Target sequence: MTSKIRVEEIVDLIDFLCICGFPEEFEIMGRLIVDKLSYVSDFSMDNGKAKEWSGAILYLIAKESGLFKMSEVRKNDEMCISEEKMAKLIIRVKYDIMKYNADKIRKALPKNFKCYVKLKNNAAYEIMSNFSTNVKSAKDITNIDDICEYFMIFRYKFLKQ

Starting binder sequence: PSEADRELVRALSRIVLGTLREVKREARENADNPKPPSEYARIALERIIALLEEELRTRPLTPRNRAFLKELIEDFKEAVKRLQ

Computed backbone of the complex, before any changes:
């Protein structure tokens, strides 16, 4: 069973990433997945980093929703999104860890539990566009997504001290 | 990080995320007469600053947590100033 503090950490990270650049439906589904997992007595997300689990949840949703297949149709599009790009550029964790954690999550959930959302035709483009540049200073804020990214950086610095 | 550090970050995260959700909803409700993205950012930041200043005034804070909250407020104020 996952500790309450770890559940809160994972939910917070899902919320931040979704406000930064994933569709709102990812946040809703991500919260449902965490809630379901919190009742699985022989499953725990306490080991490893919280971002490895929050990222695995978002990856699972993306994969089950067909995000990566949608992107494959557009060969030579620099704004296509792959599983490896998601791990490296968006989640910023090792791909193998994200994938391994996602597999454990899928197995812990009921077989009939739906982990997917309906995607707009331009979802892959929107997600990659939202995560293509990093805000480094409060002076770089020009839109709402920049506020979220700046706060994530600020939060990270505080917690690492 | 201490338990107090984590508790503060959680409280501030709820303020920031809650405000961003509100402003995004307002933007969707006014999609037929949209404001520039920078104006929605300014609106969100002004609301966030007001809420963070209330936390600074009322919340019991360690010196470290007080300094952290003050720095965040000043950064957001600088951002508002540049977004005019």
């Amino acid at each position: 069973m996952t500790s309450k503090i770890r559940v809160e950490e994972i939910v917070d990270l899902i919320d931040f990433l979704c406000i930064c650049g994933f569709p709102e439906e990812f946040e809703i589904m991500g919260r449902l997945i965490v809630d379901k997992l919190s009742y699985v007595s022989d499953f725990s997300m306490d080991n490893g980093k919280a971002k490895e689990w929050s990222g695995a949840i978002l990856y699972l949703i993306a994969k089950e929703s067909g995000l990566f297949k949608m992107s494959e149709v557009r060969k030579n599009d620099e704004m296509c999104i792959s599983e490896e790009k998601m791990a490296k550029l968006i989640i910023r964790v090792k791909y193998d860890i994200m994938k391994y954690n996602a597999d454990k999550i899928r197995k812990a959930l009921p077989k009939n539990f739906k982990c997917y959302v309906k995607l707009k035709n331009n979802a892959a483009y929107e997600i990659m566009s939202n995560f293509s540049t990093n805000v480094k200073s409060a002076k770089d804020i020009t839109n709402i997504d920049d506020i979220c990214e700046y706060f994530m950086i600020f939060r990270y610095k505080f917690l690492k001290q | 990080p201490s338990e107090a550090d984590r508790e503060l970050v959680r409280a501030l995260s709820r303020i920031v995320l809650g405000t961003l959700r509100e402003v995004k909803r307002e933007a969707r409700e006014n999609a037929d007469n949209p404001k520039p993205p920078s104006e929605y950012a300014r609106i969100a930041l002004e609301r966030i600053i007001a809420l963070l200043e209330e936390e600074l005034r009322t919340r019991p804070l360690t010196p470290r947590n007080r300094a952290f909250l003050k720095e965040l407020i000043e950064d957001f104020k600088e951002a508002v100033k540049r977004l005019q």

The target is a DUF6398 domain-containing protein from Intestinibacter bartlettii. Its largely helical site has a hydrophobic stretch that includes Phe16, Ile19, Ile144, Ile147, Tyr150, Phe151, Phe154 and Phe158, bordered by the acidic Glu8, Glu9, Asp12, Asp15 and Glu27. The binder is an 84-residue minibinder that engages this surface mainly through helices 1 and 3, with a smaller contribution from helix 2. All structures and binding effects described here are computed predictions, not laboratory measurements.

Each mutant is made from the incumbent, the best design so far, and compared with it. Substitutions always refer to the binder.

## Mutant 1

Val16→Thr/Arg21→Lys alters helix 1, where the valine rests on target Phe151 and the arginine forms salt bridges with target Asp15 and Glu27. Predicted binding is about the same, and the starting design stays. Both new residues keep the old contacts, probably because threonine preserves the branched shape and lysine the positive charge.

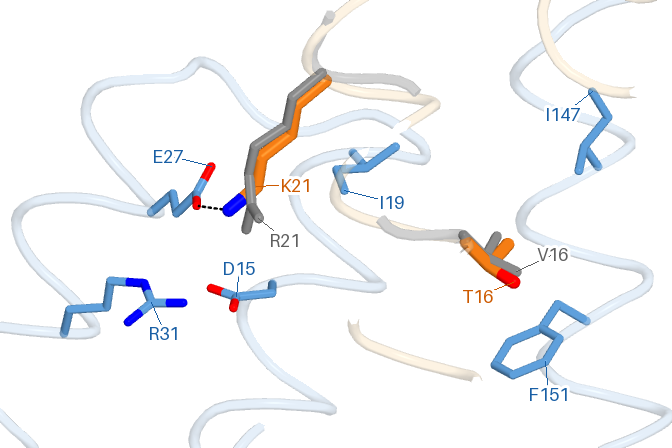
Arg21→Lys and Val16→Thr, with old side chains in gray, new ones in orange, and target residues including Asp15, Glu27 and Phe151 in blue. Here and below, any dashes link polar atoms that lie close in one sampled model; only those that persist from model to model count as bonds in the text.

## Mutant 2

Leu17→Glu/Phe68→Gln replaces a helix 1 leucine touching target Asp15, Phe16 and Ile19, and a helix 3 ring touching target Phe154 and Phe158. The prediction hardly moves, so neither is kept. Glu17 still reaches target Ile19 but lies near the like charges of Asp15 and Glu27, while Gln68 retains target Phe158. Binder Leu8 and Asn65 also pick up that phenylalanine, which may offset the losses.

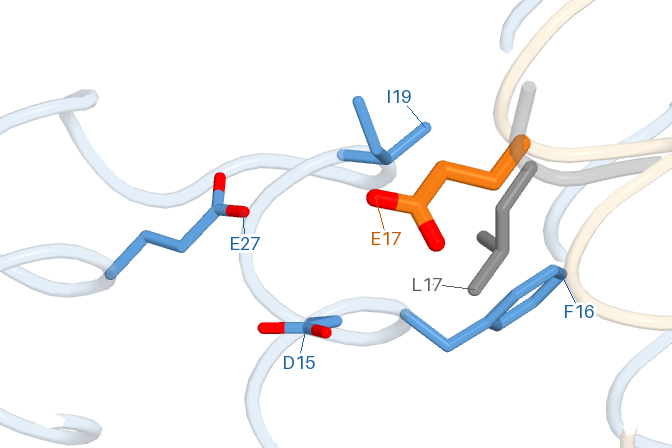
Leu17→Glu beside target Asp15, Phe16, Ile19 and Glu27.

## Mutant 3

Ser13→Leu/Lys24→Trp falls within helix 1. The serine sits against target Phe16 and Phe151, while the lysine pairs with target Asp145, touches Ile144 and hydrogen-bonds to the Ile19 backbone. This mutant is predicted to bind much more weakly. Leu13 adds a contact with target Asp12, but Trp24 trades all the lysine's partners for target Glu24. Lost polar anchoring and crowding at position 13 are both plausible causes.

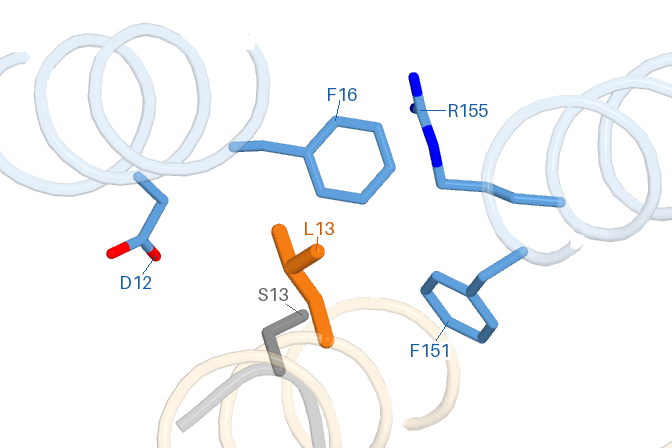
Ser13→Leu among target Asp12, Phe16, Phe151 and Arg155.

## Mutant 4

Gly18→Ser/Asp32→Gly changes a helix 1 residue and a loop residue, neither in steady contact with the target. The pair is predicted to bind more tightly, and this mutant becomes the incumbent. The new residues also lack steady contacts, so the interface offers no explanation. Serine may steady the helix, and glycine may suit the loop's turn.

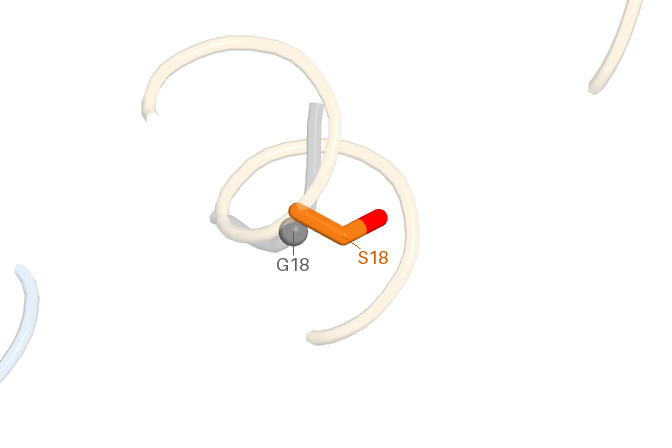
Gly18→Ser, with no target residue near enough to draw.

## Mutant 5

Pro1→Ile/Leu17→Tyr replaces the terminal proline, which lies on target Leu159, and the leucine facing target Asp15, Phe16 and Ile19. Predicted binding is far weaker. Both positions keep their partners, and Tyr17 adds a hydrogen bond to target Glu27, but binder Arg21 loses its salt bridge to target Asp15. The ring may displace this arginine, one helical turn away.

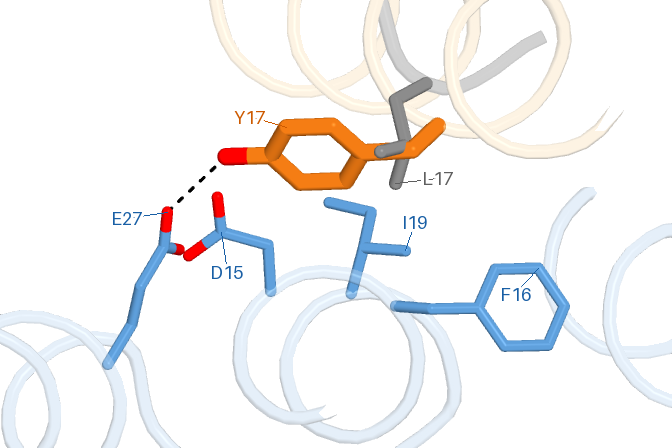
Leu17→Tyr with target Asp15, Phe16, Ile19 and Glu27.

## Mutant 6

Leu17→Asn/Asp75→Leu changes the same leucine and a helix 3 aspartate that hydrogen-bonds to target Tyr150. The result is predicted to bind much more weakly. Asn17 keeps target Phe16 and Ile19 but not Asp15, and Leu75 leaves target Tyr150 for Phe154. The missing hydrogen bond could be responsible, as could asparagine's poor fit to a helix.

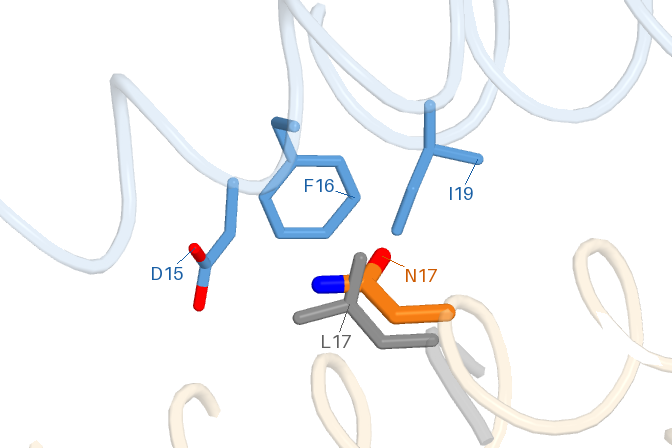
Leu17→Asn next to target Asp15, Phe16 and Ile19.

## Mutant 7

Leu17→Val/Asn33→Lys shortens the side chain on target Asp15, Phe16 and Ile19 and changes a loop residue with no lasting target contact. Binding is predicted to be essentially unchanged, and the incumbent stands. Valine reaches the same partners, suggesting that a smaller aliphatic group suffices, although binder Arg6 loses its salt bridge to target Glu9.

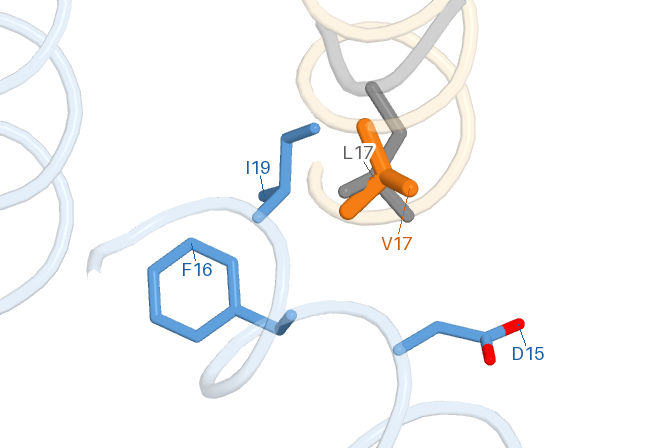
Leu17→Val facing target Asp15, Phe16 and Ile19.

## Mutant 8

Leu17→Asn/Leu45→Tyr replaces the leucine over target Phe16 and Ile19 and a helix 2 leucine that meets target Ile147. Much weaker binding is predicted. The binder cannot be placed reliably on the target, so its new contacts are unknown. Asparagine is shared with mutant 6, but a bulky tyrosine at position 45 could also interfere.

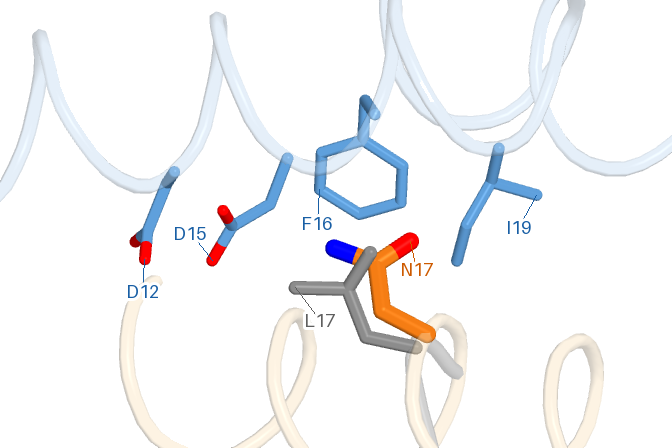
Leu17→Asn overlaid on the incumbent's pose, with target Asp12, Asp15, Phe16 and Ile19.

## Mutant 9

Leu17→His/Phe76→Gln exchanges that helix 1 leucine again, along with a helix 3 phenylalanine lying against target Ile147 and Tyr150. This design is predicted to bind far more weakly. His17 hydrogen-bonds to target Glu27 but leaves Phe16, and Gln76 touches target Tyr150 and Phe151 but not Ile147. The new polar bond probably cannot repay the lost hydrophobic packing.

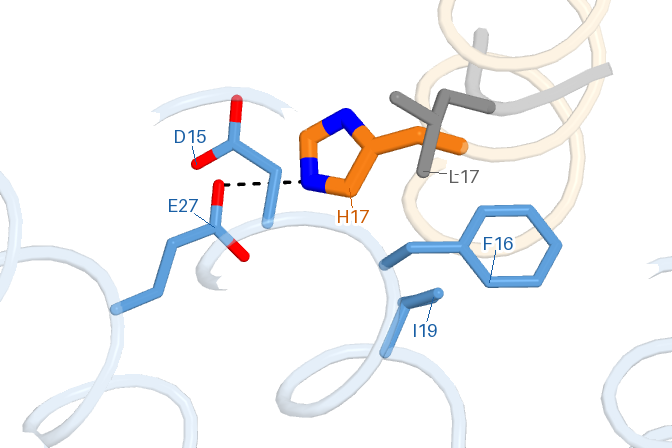
Leu17→His near target Asp15, Phe16, Ile19 and Glu27.

## Mutant 10

Arg10→Lys/Val16→Phe affects a helix 1 arginine paired with target Glu8 and the valine against target Phe16 and Phe151. The mutant is predicted to bind more weakly. Lysine keeps the salt bridge and the new ring extends to target Ile147, but binder Arg64, Glu71 and Leu72 lose packing against target Phe158, Phe154 and Phe151, respectively. The larger side chain may nudge helix 3 out of place.

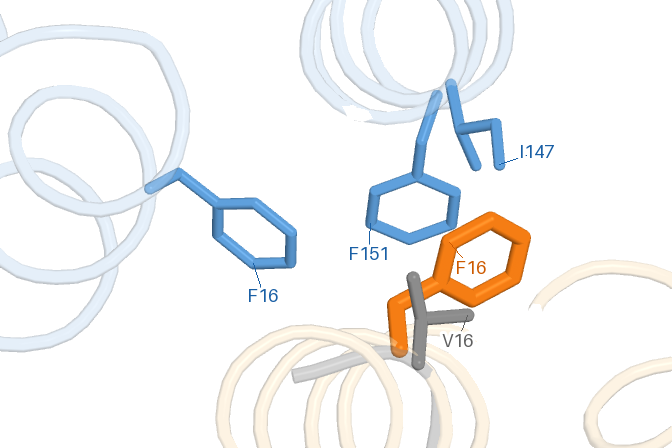
Val16→Phe among target Phe16, Ile147 and Phe151.

## Mutant 11

Ser13→Met/Leu17→Trp enlarges two helix 1 neighbors that both touch target Phe16. Predicted binding weakens. Met13 leaves that ring and lies against target Asp12, Phe151 and Arg155, while Trp17 keeps the leucine's partners. Salt bridges from binder Arg10 and Arg21 to target Glu8 and Asp15 disappear, perhaps because the added bulk changes how the helix sits.

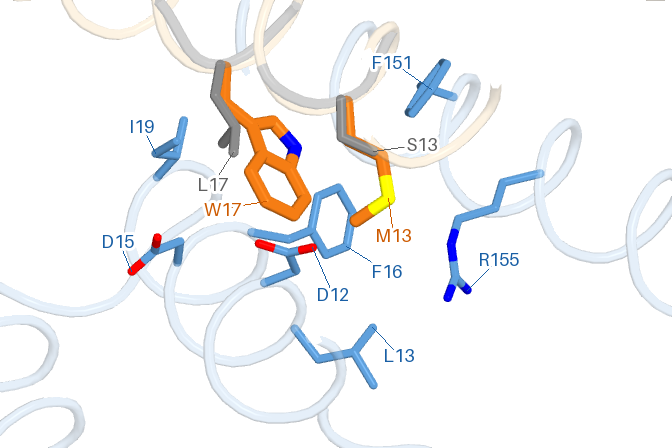
Leu17→Trp and Ser13→Met with target residues including Asp12, Phe16, Ile19 and Phe151.

## Mutant 12

Ala41→Tyr/Glu71→Phe puts rings in place of a helix 2 alanine against target Asn143 and a helix 3 glutamate against target Phe154. The design is predicted to bind much more weakly. No dependable pose emerges, so contacts cannot explain the drop. One possibility is that tyrosine does not fit where helix 2 approaches the target loop.

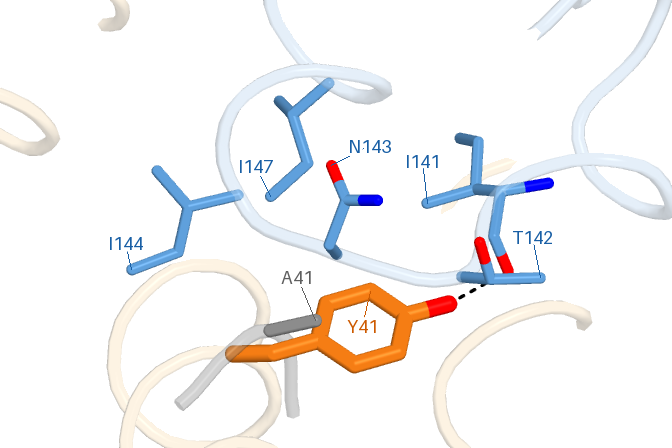
Ala41→Tyr beside target Ile141, Thr142, Asn143, Ile144 and Ile147.

## Mutant 13

Ser13→Thr/Leu17→Phe changes the serine on target Phe16 and Phe151 and the leucine on target Asp15, Phe16 and Ile19. The prediction is for weaker binding. Thr13 gains a hydrogen bond to target Arg155 but loses target Phe16, as does binder Val16. Phe17 keeps the leucine's contacts. As in mutant 11, extra volume may disturb the fit around target Phe16.

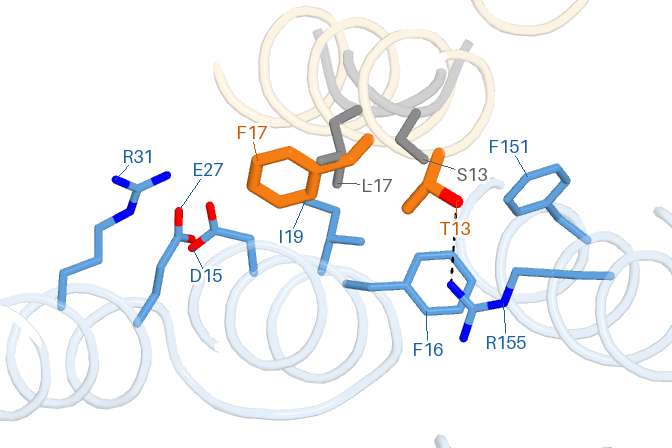
Leu17→Phe and Ser13→Thr with target residues including Phe16, Ile19, Phe151 and Arg155.

## Mutant 14

Leu52→Ala/Pro60→Glu alters helix 2 and the following loop, at positions with no steady hold on the target. This mutant is predicted to bind much more tightly and becomes the incumbent. Neither new residue engages the target, and binder Leu17 and Arg21 even lose their packing against target Ile19, so the contacts do not account for the gain. A change in how the binder's helices settle together is a possible cause.

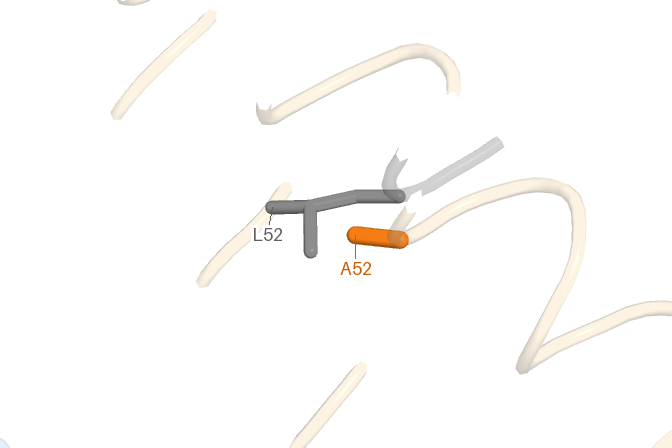
Leu52→Ala, with no target residue within drawing range.

## Mutant 15

Leu17→Gly/Leu83→Ile removes a side chain that now rests on target Asp12, Asp15 and Phe16, and changes a helix 3 leucine that only grazes target Ile141 and Thr142. Binding is predicted to be far weaker. Gly17 makes only faint contact, Ile83 remains marginal, and binder Ser13 loses target Phe16. Glycine plausibly costs both packing and helix stability, though its effect is not isolated.

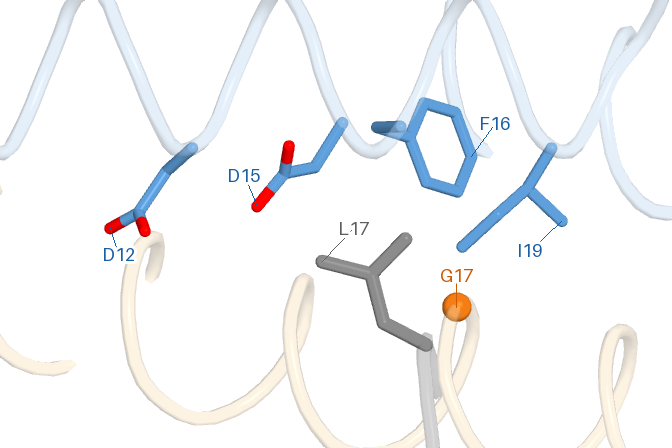
Leu17→Gly opposite target Asp12, Asp15, Phe16 and Ile19.

## Mutant 16

Asp5→Trp/Val9→Leu lies early in helix 1, where the aspartate touches target Phe158 and the valine meets target Arg155, Phe158 and Leu159. The pair is predicted to bind much more weakly. Trp5 covers target Phe158 and Leu159, but Leu9 loses Phe158, and binder Arg64 loses both its packing and its hydrogen bond to that residue's backbone. The larger side chains seem to displace an existing arrangement.

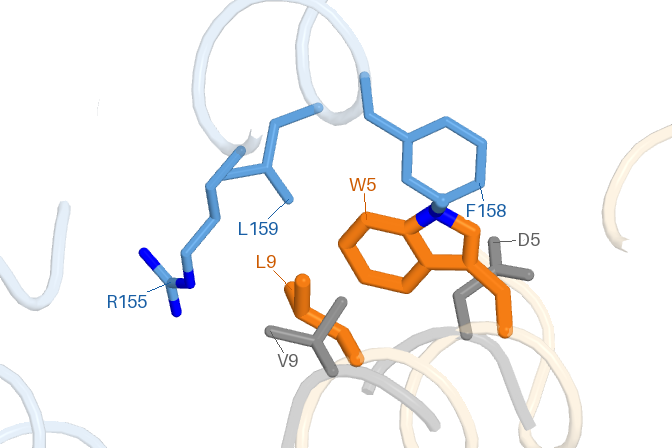
Val9→Leu and Asp5→Trp around target Arg155, Phe158 and Leu159.

## Mutant 17

Arg6→Ile/Phe68→Met replaces a helix 1 arginine that pairs with target Glu9, touches target Ile5 and sits near the target's own Arg6, plus the ring on target Phe154 and Phe158. Predicted binding weakens sharply. Ile6 scarcely reaches the target, whereas Met68 keeps the ring's partners. The lost arginine contacts may matter, although mutant 7 sheds the same salt bridge with little effect.

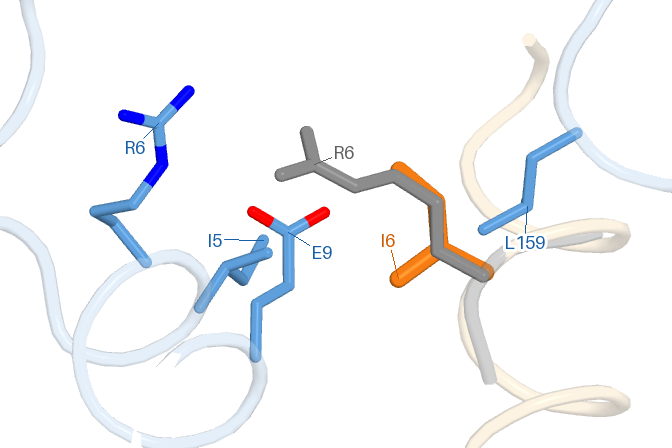
Binder Arg6→Ile near target Ile5, Arg6, Glu9 and Leu159.

## The best design

Final binder sequence: PSEADRELVRALSRIVLSTLREVKREARENAGNPKPPSEYARIALERIIALAEEELRTRELTPRNRAFLKELIEDFKEAVKRLQ

The best design is mutant 14, which carries Gly18→Ser/Asp32→Gly/Leu52→Ala/Pro60→Glu. It is predicted to bind much more tightly than the starting design, with a confidently modelled interface. None of these substitutions makes steady target contact, and because they arrive in pairs, their separate contributions are unknown.

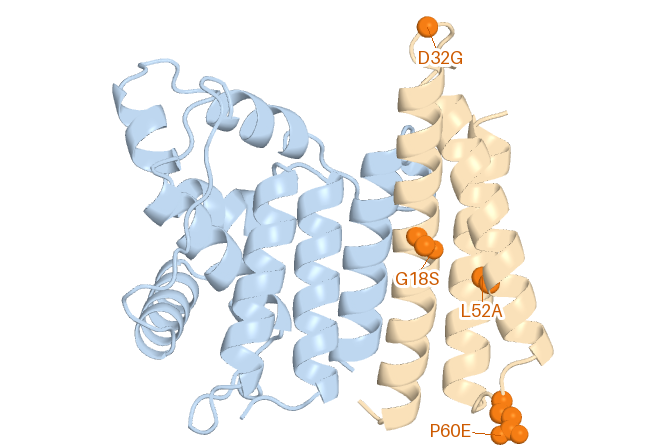
The final complex, with the target in pale blue, the binder in pale orange, and side chains that differ from the start as orange spheres.

## What this target wants

The predictions favor a compact aliphatic face on helix 1. Binder Val9, Leu12, Val16, Leu17 and Leu20 cover the target's hydrophobic stretch, with a small serine at position 13. Binder Leu45, Phe68, Leu72 and Phe76 add nonpolar packing on target Ile147, Tyr150, Phe151, Phe154 and Phe158. Several of these roles rest on modelled contacts alone.

Around this core, the favored design keeps positive side chains at binder positions 6, 10, 21 and 24, facing target Glu9, Glu8, Asp15 with Glu27, and Asp145, respectively. Lysine appears adequate at 21. Binder Arg64 and Asp75 supply hydrogen bonds to the target's Phe158 backbone and Tyr150.

The predictions disfavor added bulk at the interface, with the caveat that every substitution has a partner. Mutants with larger residues at binder positions 5, 9 or 13, or rings at 16, 17, 24, 41, 45 or 71, all fare worse. Position 17 tolerates valine and even glutamate, but mutants with asparagine or glycine there fall well behind. Overall, the predictions favor preserving the contact face and seeking gains in the helices and loops that support it.